Biochemist: A tryptophan on one of the target's strands catches my eye. The protein is the uncharacterized 17.1 kDa protein from the Gp30-rIII intergenic region of phage T4, and the binder is a nanobody.

The target sequence: MSELEIRSNFRWPSCALSNFAQWPFVMDGIQFGGLEGFLQGCKVKNVEQQRRIFGLSGLAAQQAGRSYARAQDRGTLFWLGVPFSRYSPAWKELYTNAYFEAAIQNKGFRDALQASKGKVLKHSIASGLTKDDTILTEAEFIDVLNLLRDSL

The starting nanobody: EVQLVESGGGLVQAGGSLRLSCAASGFTFIVSRMGWYRQAPGKQRVVVASINFDGTPNYPDSVKGRFTISRDNAKNTVYLQMNSLKPEDTAVYYCAKERRLFRSTEHHWGQGTQVTVSS

The two are predicted to dock like this:
């Protein structure tokens, strides 16, 4: 079984599976610029700023998220001002919903997922990071992509 | 384990009101999309209200203006206020936790509560 390394600067379909890819989506009336905007925005307590970051994608989202979320408390995330645990089943449910909506609403993402079938997905740049280090580990990211592929 | 327990059903005369409650446990309520459905005898179960993470409601035309869905995140509870009830509102009402998939919506259902509207 061949491997597919996912990175934003690699050739298609790898770049299209990266959280940096510009797959805009609407989830329950909220506009997202892509999955990076979703992820970075969930670190932000202030609702106005959270919604702004949700609307960003790629590097802009990552940089904006760095300004608001410090590494010191990756255990607490926010949804419209209400805190919840990064370690809870709620986080897995929320990000799974976001990945499904991004794929439902973006044919380019679905095409990349289809093209990746039969390959072992990797995201080695995040390798070794634990749930204490990041809000989305390599295992969590790969698991949700596999779920999307298996559901197409 | 997801648990949804409906209450507040009963017999009411046409034109009356009822308030249904759904107590939720076994999941994190504040990030869950919730809905109310009903099933009349011999009919399919159909949505009568849904409520997003942020509290934004949605209704079909058949109940718009008469039914109001709301949520209390502190109590992990979803409500359905039903006003101006008609005999055609008679059904078993179900609370649901929802997730949208590619071709369907995944539901976890409560046990249901009977609402009977007499003329």
């Amino acid at each position: 079984m061949s491997e597919l390394e996912i990175r934003s600067n690699f050739r298609w379909p790898s770049c299209a599976l990266s959280n940096f890819a510009q797959w805009p989506f609407v989830m329950d009336g909220i506009q997202f610029g892509g999955l990076e905007g979703f992820l970075q925005g969930c670190k932000v307590k202030n609702v106005e700023q959270q919604r702004r970051i949700f609307g960003l994608s790629g590097l802009a989202a990552q940089q904006a998220g760095r300004s608001y979320a410090r590494a010191q408390d990756r255990g607490t995330l926010f949804w419209l001002g209400v805190p919840f645990s990064r370690y809870s089943p709620a986080w897995k449910e929320l990000y799974t919903n976001a990945y499904f909506e991004a794929a439902i609403q973006n044919k380019g993402f679905r095409d990349a997922l289809q093209a990746s079938k039969g390959k072992v997905l990797k995201h080695s740049i995040a390798s070794g990071l634990t749930k204490d280090d990041t809000i989305l580990t390599e295992a969590e990211f790969i698991d949700v992509l596999n779920l999307l592929r298996d559901s197409l | 384990e997801v648990q949804l327990v409906e209450s507040g059903g009963g017999l009411v005369q046409a034109g009356g009101s009822l308030r249904l409650s759904c107590a939720a446990s076994g999941f994190t309520f504040i990030v869950s999309r919730m809905g109310w459905y009903r099933q009349a005898p011999g009919k399919q179960r159909v949505v009568v209200a849904s409520i997003n993470f942020d509290g934004t409601p949605n209704y079909p035309d058949s109940v718009k203006g008469r039914f109001t869905i709301s949520r209390d995140n502190a109590k992990n509870t979803v409500y359905l206020q039903m006003n101006s009830l008609k005999p055609e509102d008679t059904a078993v009402y179900y609370c649901a936790k929802e997730r949208r998939l590619f071709r369907s919506t995944e539901h976890h259902w409560g046990q249901g509560t009977q609402v009977t509207v007499s003329s």

How should I read the results?

Structural biologist: Every structure and binding effect here is inferred by computation, not measured. Numbering runs sequentially along each chain, with no antibody scheme. Each round is compared with the baseline, the best design so far.

Biochemist: The first round combines R33->H/F102->M, in CDR1 and CDR3. What do the original residues touch?

Structural biologist: The starting nanobody cannot be placed reliably on the target, so I can't say. The double mutant underperforms in silico. Its placement is also uncertain, leaving no contacts to explain the result.

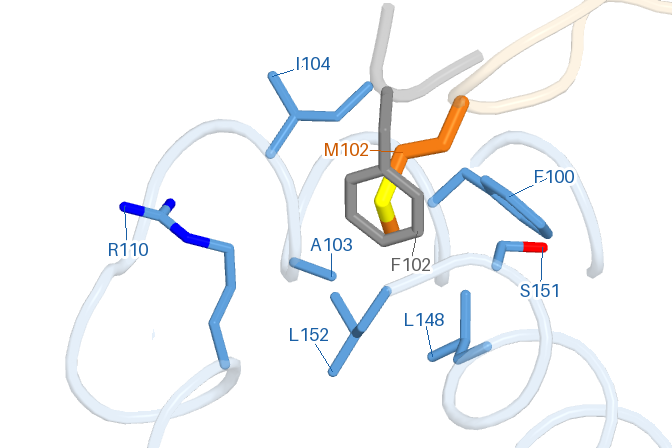
Binder mutation F102->M near target F100, I104 and L148, with the old side chain gray, the new one orange and target residues blue. Each close-up shows one of several predicted models, with close polar atoms joined by dashes; the description keeps to bonds found in a majority of the models.

Biochemist: What about V31->I, in CDR1?

Structural biologist: The valine has no assignable partners, and isoleucine underperforms it in silico. There is still no dependable binding mode to suggest why.

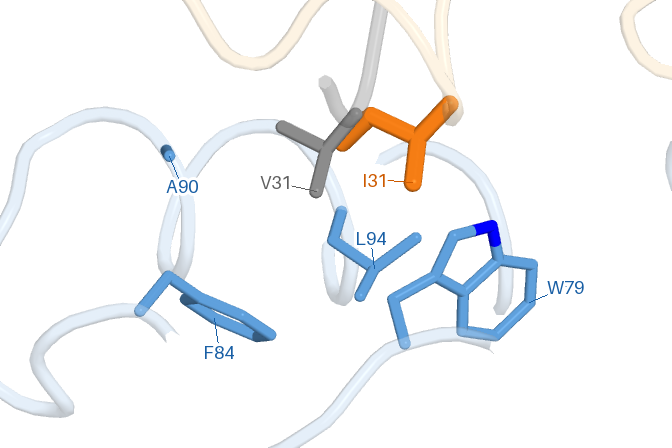
Binder mutation V31->I with target W79, F84, A90 and L94.

Biochemist: And T28->W, in the same loop?

Structural biologist: The threonine's contacts are likewise unknown. Tryptophan comes out about level in silico and leaves the placement unresolved, so the start remains the baseline.

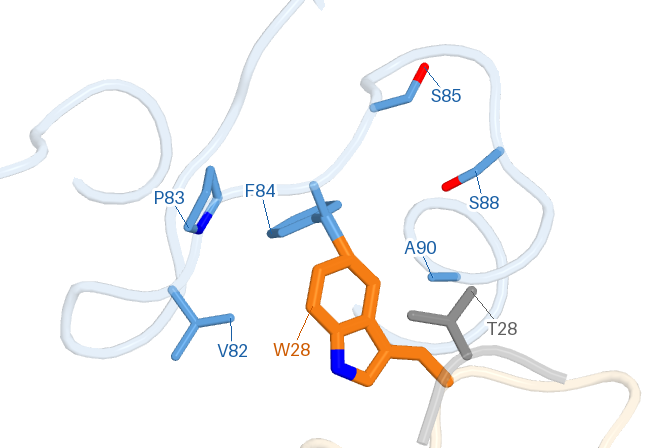
Binder mutation T28->W with target V82, F84 and A90.

Biochemist: Next is T28->P/F53->I, spanning CDR1 and CDR2.

Structural biologist: Neither original residue has trustworthy contacts. This pair outperforms the start in silico and becomes the baseline. The nanobody now settles into a defined position, with its P28 against target P89 and A90, in a helix, and its I53 against target D28, in a loop. Proline may stiffen CDR1 in a suitable shape, but this round cannot divide the credit.

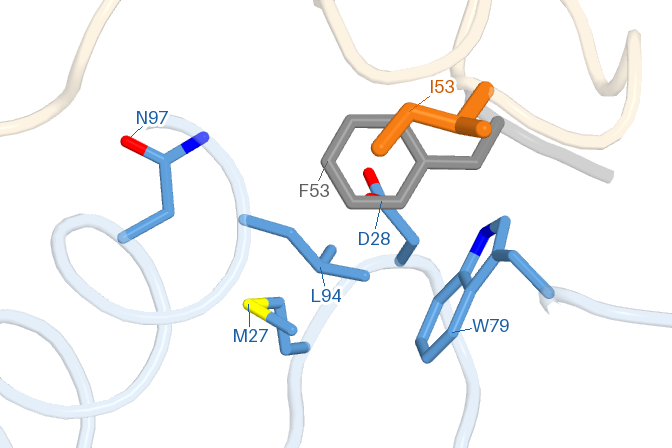
Binder mutation F53->I with target D28, W79 and L94.

Biochemist: What does I30->A do in CDR1?

Structural biologist: The isoleucine only grazes target V82, on a strand. The computed result is essentially unchanged, and I30 stays. Alanine makes no lasting contact, while binder N52 gains a hydrogen bond to the backbone of target D28, and binder D54 and R100 meet target L80 and E101, respectively. The isoleucine probably contributes little.

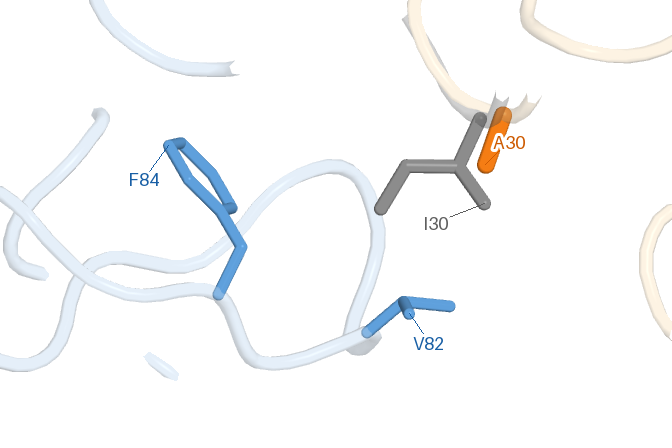
Binder mutation I30->A with target V82 and F84.

Biochemist: Then P28->T restores the threonine while keeping I53.

Structural biologist: The proline rests on target P89 and A90, and without it the design underperforms in silico. Threonine reaches only A90. Binder R99 loses its salt bridge to target E93, and binder L101 leaves target F100. New contacts, including a hydrogen bond from binder S32 to target E93 and a salt bridge from binder D54 to target R51, apparently don't compensate. So the proline itself matters, perhaps by setting how the whole nanobody sits.

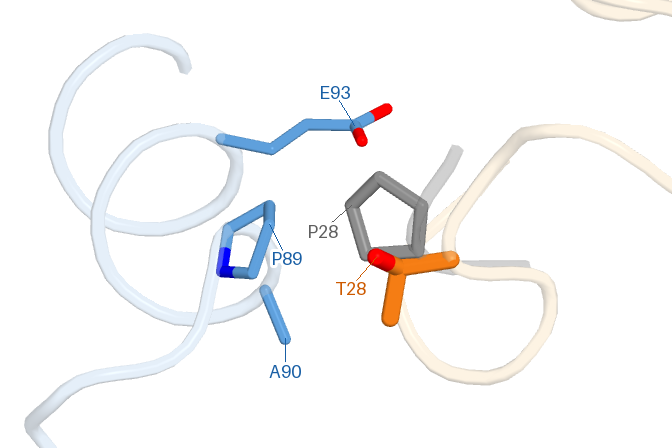
Binder mutation P28->T with target P89, A90 and E93.

Biochemist: How does I30->F fare?

Structural biologist: Again we begin with an isoleucine just brushing target V82. Phenylalanine outperforms it in silico and is carried forward. The ring lies against target V82 and F84 on the strand and A90 on the helix. It likely spans a hydrophobic patch that isoleucine and alanine are too short to cover.

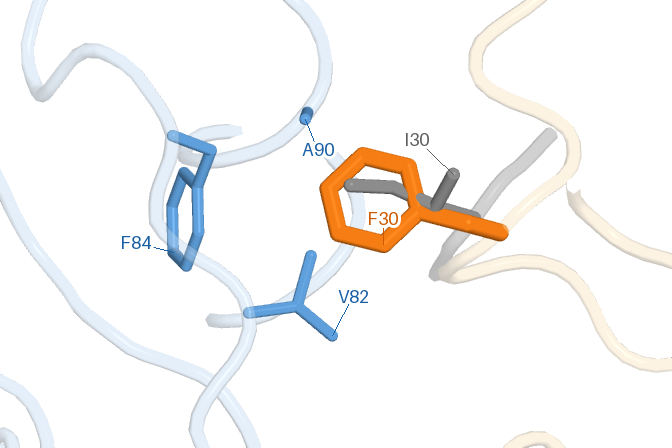
Binder mutation I30->F with target V82, F84 and A90.

Biochemist: With F30 in the binder, what happens on repeating P28->T?

Structural biologist: Here the proline touches target A90 and E93. Threonine again underperforms in silico, retaining only A90. Binder F30 slips off target A90, binder V31 leaves target E93, and the salt bridge from binder R99 to E93 breaks, although hydrogen bonds form elsewhere. The proline seems to position its neighbours as well as making its own contacts.

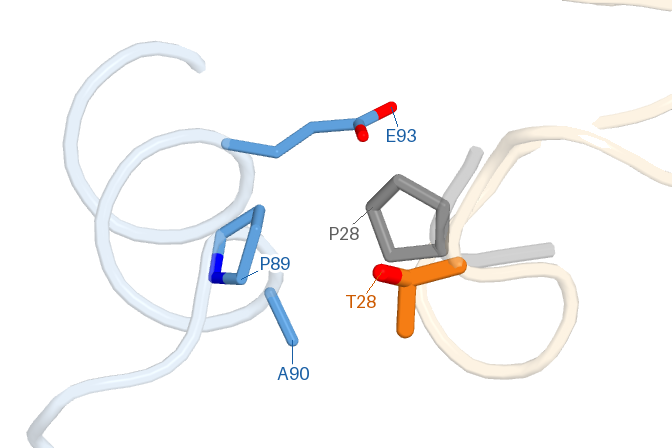
Binder mutation P28->T alongside target P89, A90 and E93.

Biochemist: And V31->I on this baseline?

Structural biologist: Valine now sits against target A90 and E93. In silico, the mutant underperforms. Isoleucine keeps those partners and adds target L94 and W79, the tryptophan you noticed. But binder P28 loses target E93, and binder R99 loses both its E93 salt bridge and its hydrogen bond to target N97, merely resting against N97 instead. The added bulk may disturb those polar contacts, outweighing the gains.

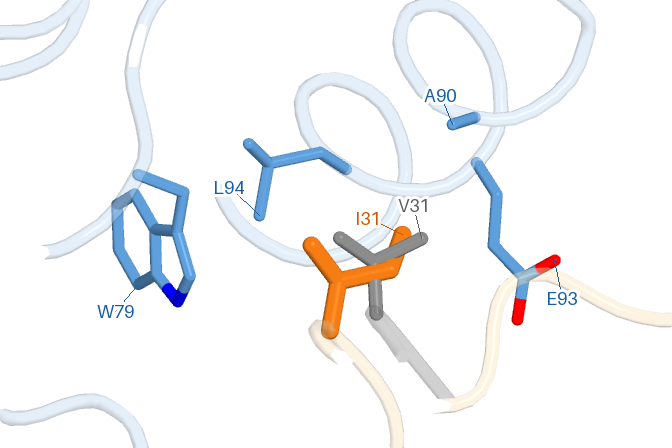
Binder mutation V31->I with target W79, A90, E93 and L94.

Biochemist: One position along CDR1, what about S32->Y?

Structural biologist: The serine makes only glancing contact with target E93. Tyrosine underperforms by a wide margin in silico. It lies against E93 and hydrogen-bonds to it, but binder K97 loses its salt bridge to that glutamate, binder V31 loses contact with it, and binder F30 leaves target V82. The large ring probably displaces better partners.

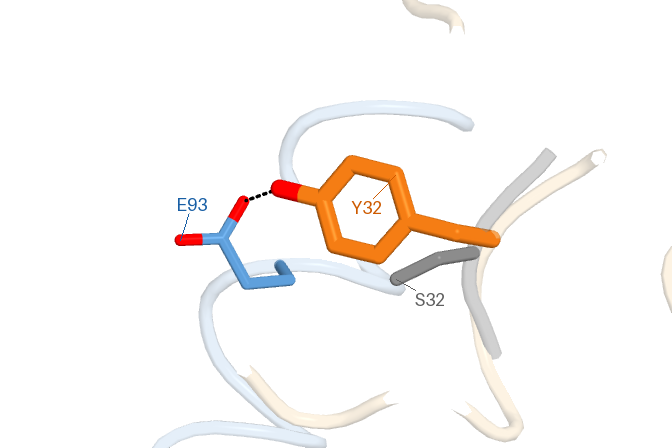
Binder mutation S32->Y with target E93.

Biochemist: What comes of P28->I?

Structural biologist: The baseline proline contacts target A90 and E93. With isoleucine, the design underperforms severely in silico and can no longer be placed reliably. That leaves no contacts to interpret, but hydrophobicity alone seems no substitute for proline's constrained backbone.

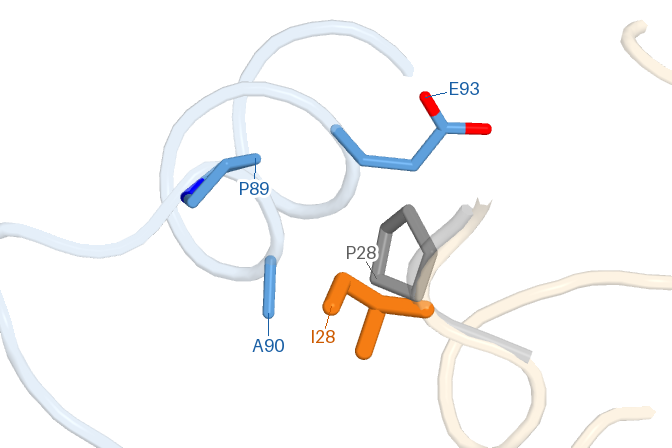
Binder mutation P28->I with target P89, A90 and E93.

Biochemist: Over in CDR2, how about D54->G?

Structural biologist: The aspartate skims target D28, G29 and L80. Glycine outperforms it in silico and joins the baseline. Its backbone hydrogen-bonds to target D28. Removing a negative charge beside that aspartate may relieve repulsion, and glycine's flexibility may let the loop come closer. Either or both could apply.

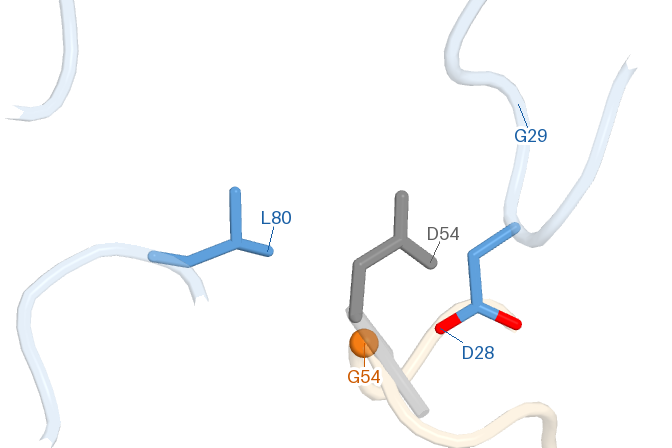
Binder mutation D54->G with target D28, G29 and L80.

Biochemist: What about P28->M/R99->Y, in CDR1 and CDR3?

Structural biologist: Binder P28 lies against target P89, A90 and E93. Binder R99 forms a salt bridge with target E93, hydrogen-bonds to target N97 and leans on target F100. The pair greatly underperforms in silico, and no credible binding mode remains. Losing either the proline's rigidity or the arginine's charge could be responsible, and this round cannot separate them.

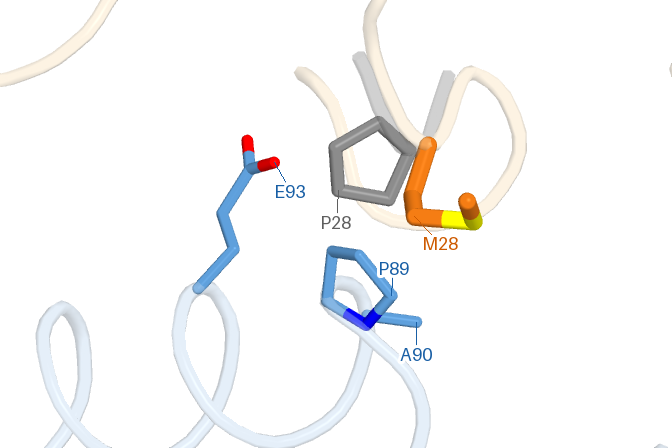
Binder mutation P28->M with target P89, A90 and E93.

Biochemist: And V31->M, with its flexible side chain?

Structural biologist: Valine still touches target A90 and E93. Methionine underperforms the baseline in silico. It additionally reaches target W79, F84 and L94, but binder I53 loses W79, binder R99 loses its hydrogen bond to target N97, and binder F102 loses target L148. As with isoleucine, a larger residue appears to gain contacts at the expense of others.

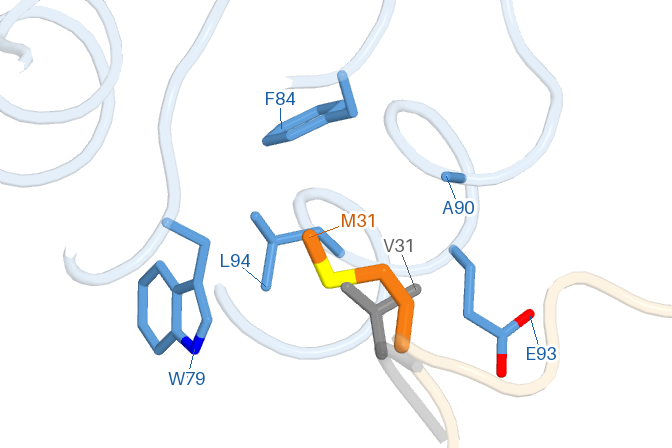
Binder mutation V31->M with target W79, F84, A90, E93 and L94.

Biochemist: Which design comes out best overall?

Structural biologist: The one carrying T28->P/I30->F/F53->I/D54->G. It far outperforms the start in silico, with moderate confidence in its predicted interface.

Its sequence is: EVQLVESGGGLVQAGGSLRLSCAASGFPFFVSRMGWYRQAPGKQRVVVASINIGGTPNYPDSVKGRFTISRDNAKNTVYLQMNSLKPEDTAVYYCAKERRLFRSTEHHWGQGTQVTVSS

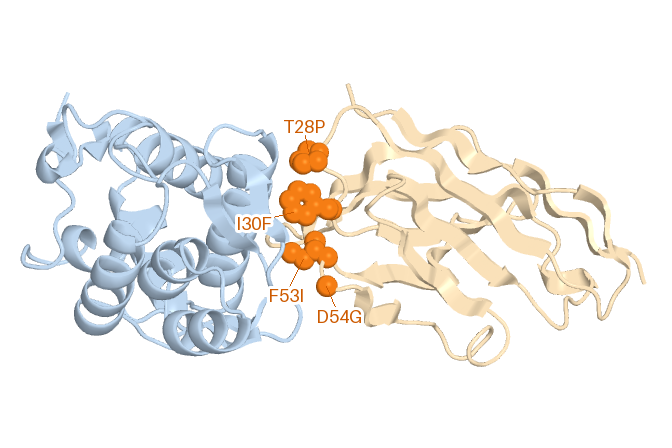
The whole final complex, with the target pale blue, the binder pale orange and side chains that differ from the start as orange spheres.

Biochemist: So what does this target want from a binder?

Structural biologist: In CDR1, the predictions favor a rigid proline at 28 against target P89, A90 and E93, an aromatic ring at 30 over target V82, F84 and A90, and small residues at 31 and 32. In CDR2, they favor glycine at 54, with the backbone at 53 and 54 hydrogen-bonding to target D28. Binder I53 also contacts target W79, though its benefit is never tested alone.

In the modelled CDR3, positive side chains meet the target's glutamates: binder K97 and R99 pair with target E93, and binder R100 with target E101. Binder L101 and F102 cover target F100, with F102 extending to target A103, I104, L148 and their neighbours. Those roles rest mainly on the predicted structure, since no round changes CDR3 alone.

The predictions argue against replacing the binder's proline at 28, enlarging 31 or 32, or keeping aspartate at 54. Above all, they disfavor extra contact that comes at the cost of the salt bridges to target E93.